The target is prefoldin subunit 4 from Trypanosoma.

Target sequence: MSLLKGKEVEVTQDDQRRICIFARMHRRRKELTATITRLKEQAAKLSDASDELMIADGAMYLFGETFVAIDNDEAGEWLAKEQAQLQRDQETTEEELKLVESQLSDLKAKLYASLGSQVYLEDE

Starting minibinder: MISQKELLEALEEIQFESFEEAMDFFYDILEDIDDEEELEEYEQIVFNYYQENGELDLSFLNQ

This is the structural model for those sequences.
């Protein structure tokens, strides 16, 4: 068994469980970070579309695979609704990311306290 | 849903480079498991596979 430098370290059942949870949360953190990036990009595109609507006589809105012509007031309402939804999604995602990061920090501290002690003892 | 036996067979066949890589691959397959105790059983199979083969690499804990 190895930790960091390829040296064998005895791993308790509690530490095995923590390592598995850490791996799961580490993957989840990567997913949440990517989601936040995507949401910010979508929000920027909607902001650009809202600005363009101020000049347009009408707007086409993609609904599934079909474009629908709607008047500017309805388009503005749809864009505002979508922007509000993206903001809520971003806030929810950022809240989950903070929890995941806190969980990773706690797991890492406990694992280093347990496994680092064993590595120190093994070096003696 | 993948069985525990199929998980073991996949580990032997795919030959992931590390425990972390295997866990990342199976994450999407196992994400539908609501029972935490059942999920931990699958994760323990992956851990034990690398531990018993002397290939457990925990360097990702530093990342």
């Amino acid at each position: 068994m190895s930790l960091l430098k390829g040296k064998e370290v005895e791993v308790t059942q509690d530490d095995q469980r923590r390592i598995c949870i850490f791996a799961r949360m580490h993957r989840r953190r990567k997913e949440l970070t990517a989601t936040i990036t995507r949401l910010k990009e979508q929000a920027a595109k909607l902001s650009d579309a809202s600005d363009e609507l101020m000049i347009a006589d009408g707007a086409m809105y993609l609904f599934g695979e079909t474009f629908v012509a709607i008047d500017n007031d309805e388009a503005g309402e749809w864009l505002a609704k979508e922007q509000a939804q993206l903001q809520r999604d971003q806030e929810t995602t950022e809240e989950e990311l903070k929890l995941v990061e806190s969980q990773l920090s706690d797991l890492k501290a406990k694992l280093y306290a347990s496994l680092g002690s064993q590595v120190y003892l093994e070096d003696e | 849903m993948i069985s525990q036996k199929e998980l073991l067979e996949a580990l032997e066949e795919i030959q992931f480079e590390s425990f972390e890589e295997a866990m990342d691959f199976f994450y999407d397959i196992l994400e539908d498991i609501d029972d935490e105790e059942e999920l931990e059983e699958y994760e323990q199979i992956v851990f034990n596979y690398y531990q018993e083969n002397g290939e457990l690499d925990l360097s990702f804990l530093n990342q």

All structures and binding effects described here are computed predictions, not measurements.

## Step 1: Phe47Lys + Asn62Ile

Binder Phe47, on helix 3, rests against target Gln16, Ile19 and Cys20, while Asn62, in the binder's tail, hydrogen-bonds to target Tyr112. Predicted affinity falls sharply, and no reliable binding mode emerges. Putting a charge beside hydrophobic side chains is a plausible cause, though neither substitution is tested alone.

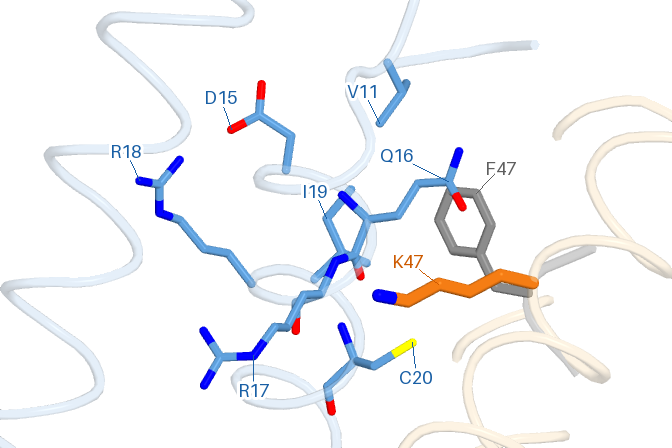
Phe47Lys overlaid on the earlier pose near target Ile19, with the old side chain gray, the new one orange and target residues blue. Only one of the repeated predictions is pictured each time, with dashes for its possible hydrogen bonds; only those that persist from model to model count as bonds in the text.

## Step 2: Asp24Trp + Leu58Phe

Asp24, on binder helix 2, touches target Arg27 and salt-bridges to Lys30; the tail's Leu58 meets target Ile19. The variant scores far below the incumbent. Its placement is uncertain, perhaps because the larger rings do not fit.

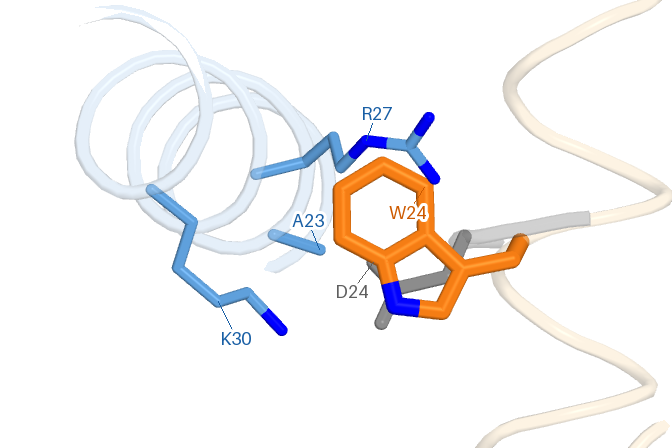
Asp24Trp overlaid on the earlier pose near target Arg27 and Lys30.

## Step 3: Glu40Tyr + Leu61Tyr

Glu40, on binder helix 3, salt-bridges to target Arg17, and the tail's Leu61 touches target Phe22 and Leu111. The pair is predicted to be beneficial and becomes the incumbent.

Tyr40 lies against target Arg17 and Cys20 and hydrogen-bonds to Gln13, while binder Glu37 takes over the salt bridge. Tyr61 keeps target Phe22 and adds a backbone hydrogen bond with Lys108. Broader packing with the charge pairing preserved may outweigh hydrogen bonds lost elsewhere.

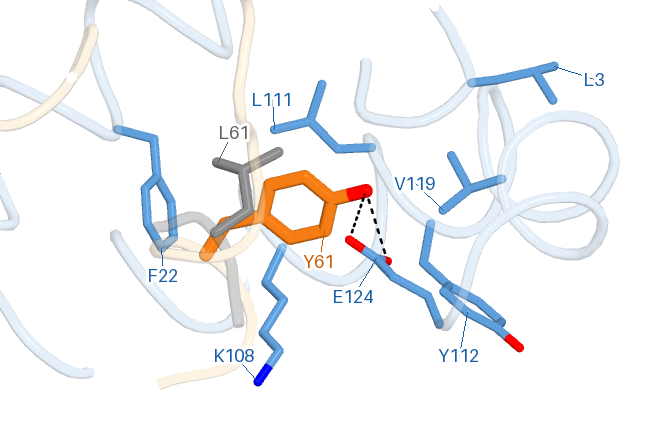
Leu61Tyr near target Phe22, Lys108 and Leu111.

## Step 4: Phe47Pro + Gln63Arg

Binder Phe47 now touches target Val11, Gln16 and Ile19, and terminal Gln63 hydrogen-bonds to target His26. This design ranks far worse and finds no convincing pose. Proline probably disturbs helix 3 as well as removing the ring.

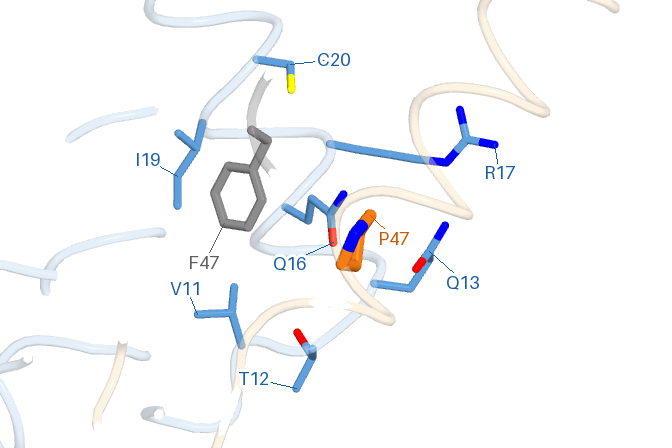
Phe47Pro overlaid on the earlier pose near target Val11, Gln16 and Ile19.

## Step 5: Phe19Ala + Glu37Pro

Phe19, on binder helix 2, covers target Ile19 and Ala23; Glu37 pairs with target Arg17. The variant comes out far behind in the prediction, without a dependable pose. Lost hydrophobic bulk, a lost charge or a helical proline could each contribute.

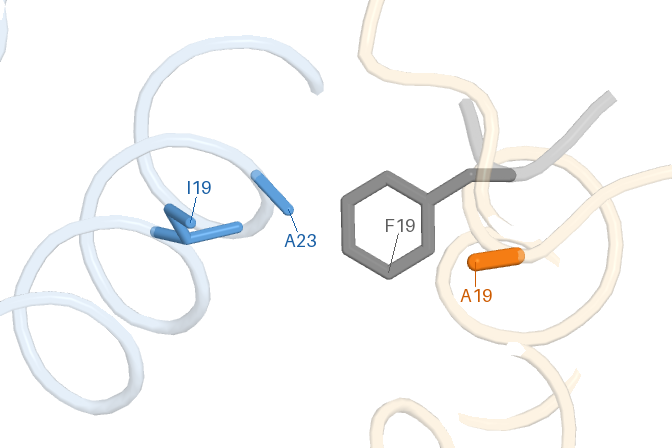
Phe19Ala near target Ile19 and Ala23.

## Step 6: Phe19Ser + Phe47Leu

Both binder phenylalanines touch target Ile19. Replacing them makes predicted affinity fall steeply. Ser19 makes no lasting contact, and Leu47 reaches target Ile19 and Cys20 but not Val11 or Gln16, suggesting that this patch needs larger nonpolar side chains.

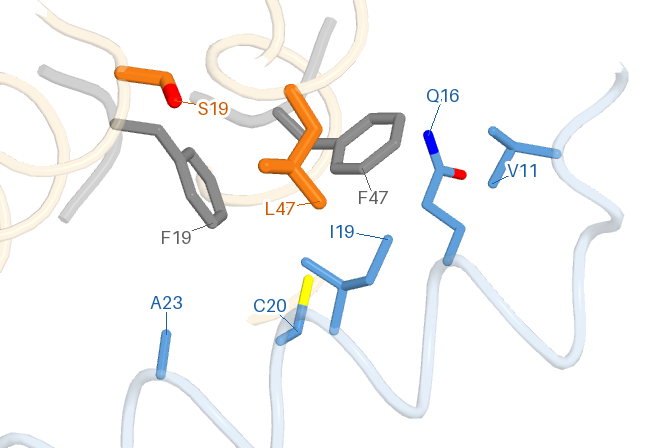
Phe19Ser + Phe47Leu around target Ile19, Cys20 and Ala23.

## Step 7: Asp24Trp + Gln63Trp

Binder Asp24 pairs with target Lys30, and Gln63 bonds to target His26. The double tryptophan ranks worse. Trp24 spreads over target His26, Arg27 and Lys30, and Trp63 reaches target Phe22, Leu111 and Val119. That packing may not repay the loss of the salt bridges from binder Asp24 and Glu20 to target Lys30.

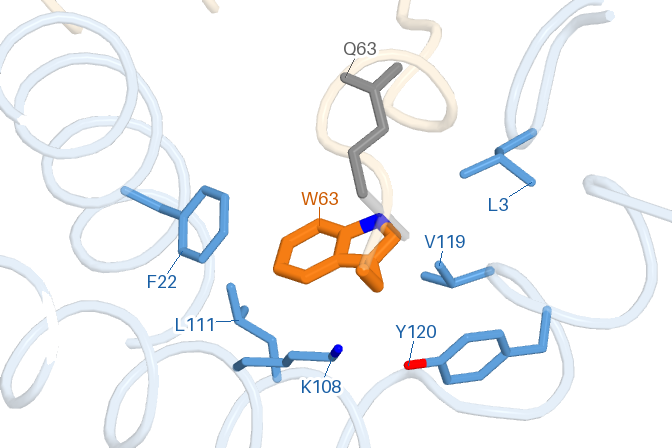
Gln63Trp near target Phe22, Leu111 and Val119, with the old binder overlaid on the new pose.

## Step 8: Asp24Ser + Glu52Lys

Binder Asp24 contacts target Arg27 and Lys30, whereas Glu52, on helix 3, has no regular partner on the target. The change is predicted to be neutral and is not kept. Ser24 hydrogen-bonds to target Arg27, possibly offsetting the lost salt bridge, and Lys52 stays unengaged.

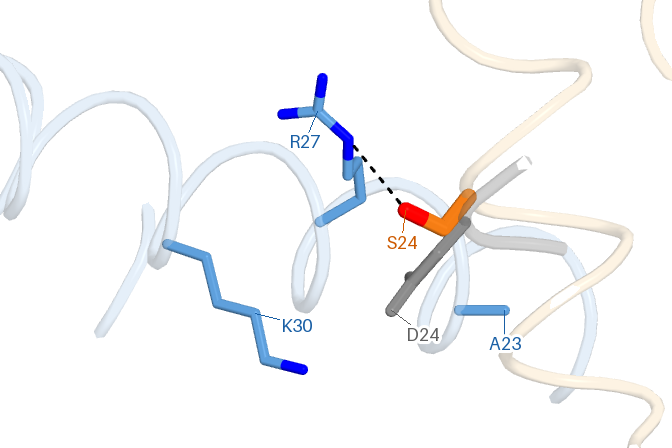
Asp24Ser near target Arg27 and Lys30.

## Step 9: Glu37Asp + Phe60Trp

Binder Glu37 pairs with target Arg17, and the tail's Phe60 sits on target Phe22 and Ala23. The variant scores about level with the incumbent, which stays. Asp37 keeps the salt bridge and Trp60 keeps the packing while adding target His26, so both seem to do much the same job as before.

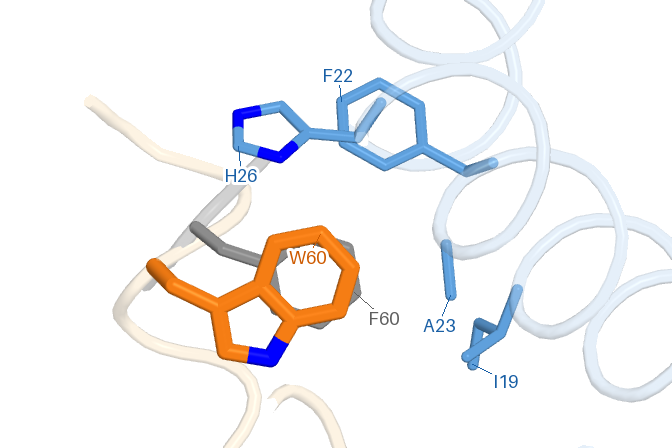
Phe60Trp near target Phe22, Ala23 and His26.

## Step 10: Tyr27Trp + Tyr40Glu

Tyr27, on binder helix 2, lies along target Arg24, Arg27 and Arg28 and hydrogen-bonds to Glu31. Binder Tyr40 contacts target Gln13, Arg17 and Cys20. The pair is predicted to be strongly deleterious.

Trp27 loses target Arg28 and Glu31. Glu40 holds only target Arg17, whose salt bridge to binder Glu37 disappears. Tyrosine's combination of ring and hydroxyl may matter at either site.

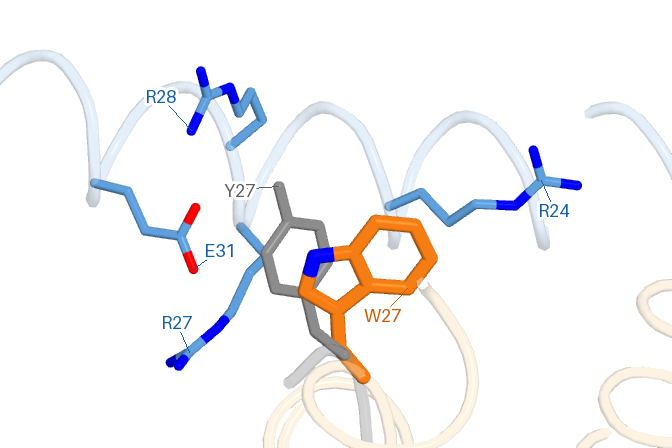
Tyr27Trp near target Arg24, Arg27, Arg28 and Glu31.

## Step 11: Tyr40Trp + Glu43Val

These neighbors on binder helix 3 both touch target Cys20, and Glu43 salt-bridges to target Arg24. The result ranks far worse and cannot be placed reliably. Crowding at position 40 or removing an acid from this basic surface might be responsible.

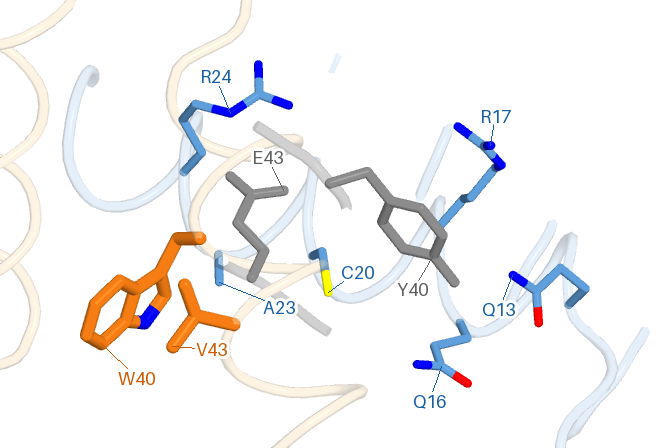
Tyr40Trp + Glu43Val overlaid on the earlier pose near target Arg17, Cys20 and Arg24.

## Step 12: Gln51Phe + Tyr61Ile

Gln51, on binder helix 3, only grazes target Val9 and Val11; Tyr61 contacts target Phe22 and Lys108. Predicted affinity rises, and both substitutions carry forward.

Phe51 settles against Leu4 and Val11 in the target's N-terminal loop. Ile61 retains both partners, and binder Asn62 regains its hydrogen bond to target Tyr112. Covering the hydrophobic loop plausibly helps, but the two effects are not separated.

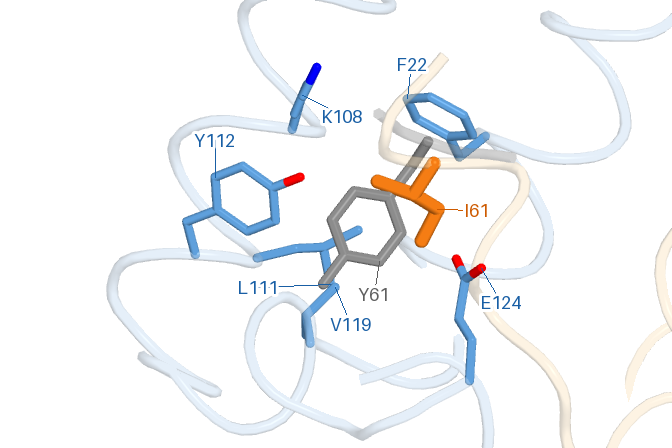
Tyr61Ile near target Phe22, Lys108 and Tyr112.

## Step 13: Leu56Phe + Phe60Leu

In the binder's tail, Leu56 holds target Leu4 through backbone and side chain, and Phe60 covers target Phe22, Ala23 and His26. The swap scores below the incumbent. Both positions keep their partners and Phe56 adds target Ile19, so these contacts do not explain the drop.

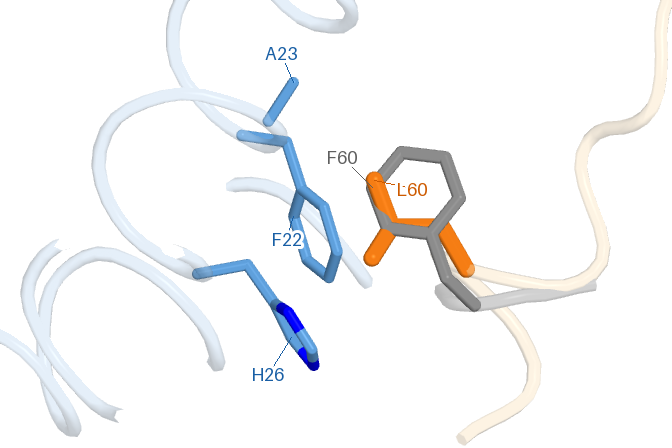
Phe60Leu near target Phe22, Ala23 and His26.

## Step 14: Phe47Tyr + Phe51Asn

Binder Phe47 touches target Gln16, Ile19 and Cys20, while Phe51 touches target Leu4 and Val11. Predicted affinity is essentially unchanged, and the incumbent remains. Tyr47 preserves the ring's contacts, but Asn51 lets go of the loop. Either Phe51 contributes less than its contacts suggest, or Tyr47 compensates.

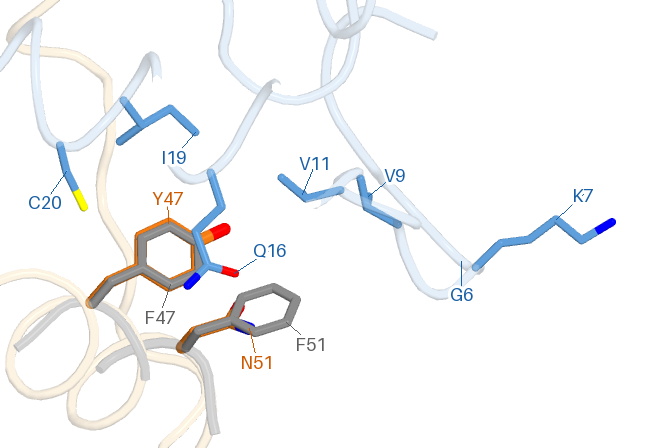
Phe47Tyr + Phe51Asn near target Val11, Gln16 and Ile19.

## Step 15: Tyr27Trp + Glu55Leu

Binder Tyr27 spans the target's arginine cluster and Glu31, while the tail's Glu55 brushes target Leu4. The variant comes out behind in the prediction. Leu55 merely skims target Leu3, and Trp27 again loses target Arg28 and Glu31, making it the likelier cause.

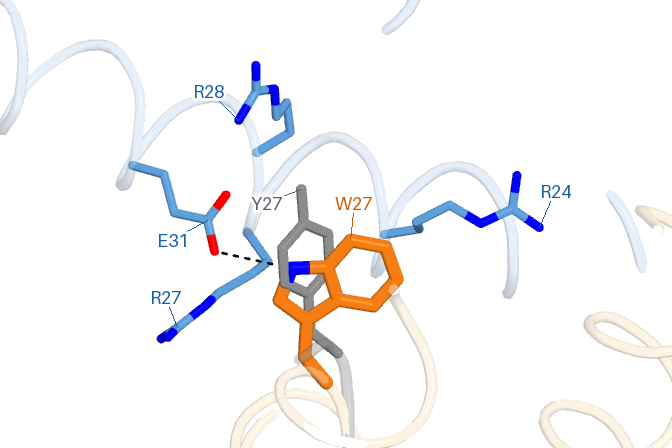
Tyr27Trp beside target Arg24, Arg27, Arg28 and Glu31.

## Step 16: Phe51Val + Ser59Thr

Binder Phe51 rests on target Leu4 and Val11, and the tail's Ser59 on target Ser2. This pair ranks worse. Val51 falls short of the loop, while the tail picks up target Val119 and Tyr120 and its Ile61 leaves target Phe22. The new arrangement may be a poor trade.

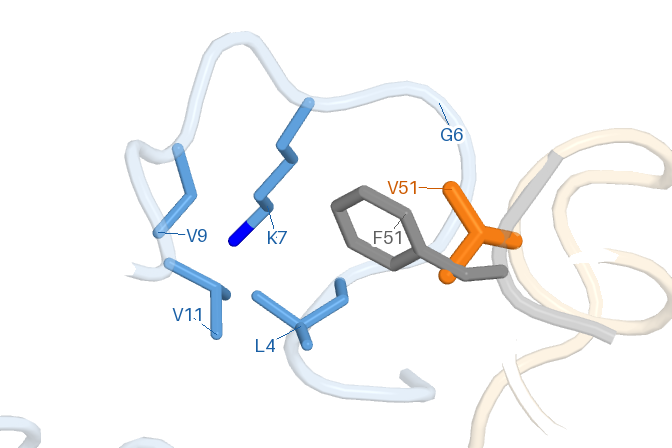
Phe51Val near target Leu4 and Val11.

## Step 17: Glu20Tyr + Phe60Trp

Glu20, on binder helix 2, hydrogen-bonds to target His26 and salt-bridges to Lys30; binder Phe60 covers target Phe22, Ala23 and His26. The change is predicted to be deleterious. Trp60 keeps those contacts and Tyr20 meets target Ala23, His26 and Arg27, but target Lys30 loses its bridges to binder positions 20 and 24. Since Trp60 is tolerated in step 9, lost charge pairing is the likelier explanation.

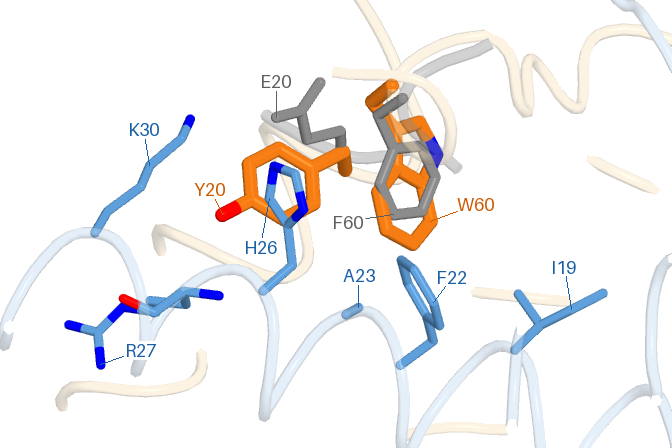
Glu20Tyr + Phe60Trp near target Phe22, His26 and Lys30.

## What this target wants

The best design comes from step 12. It carries Glu40Tyr + Gln51Phe + Leu61Ile and ranks far better than the start, with a confidently predicted interface.

Final sequence: MISQKELLEALEEIQFESFEEAMDFFYDILEDIDDEEELYEYEQIVFNYYFENGELDLSFINQ

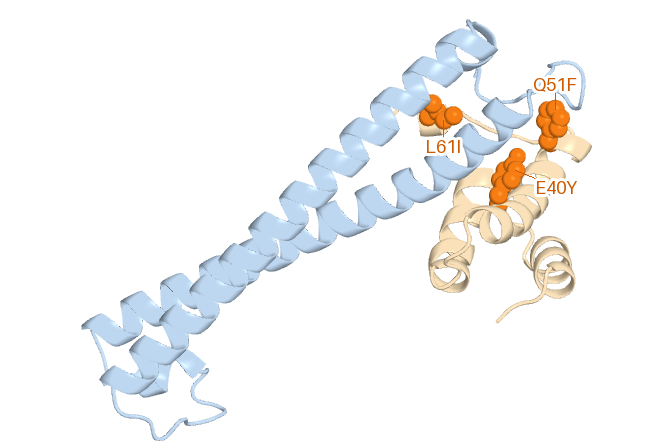
The final complex, with the target pale blue, the binder pale orange and side chains that differ from the start as orange spheres.

The predictions favor aromatic rings at binder positions 19 and 47, around target Ile19, with phenylalanine or tyrosine acceptable at 47. They favor tyrosines at 27 and 40, lying along the target's arginines, and acids at 20, 37 and 43, facing target Lys30, Arg17 and Arg24 respectively. Position 24 suits a small polar residue.

Toward the binder's tail, the favored combination has an aromatic at 60 and isoleucine at 61 against target Phe22. Phenylalanine at 51 reaches the target's N-terminal loop, though it may be dispensable.

Because substitutions come in pairs, these preferences are inferences. The predictions argue against prolines in helix 3, a charge at 47, small residues at 19, tryptophan at 27, and trading the acids near target Lys30 for bulky rings.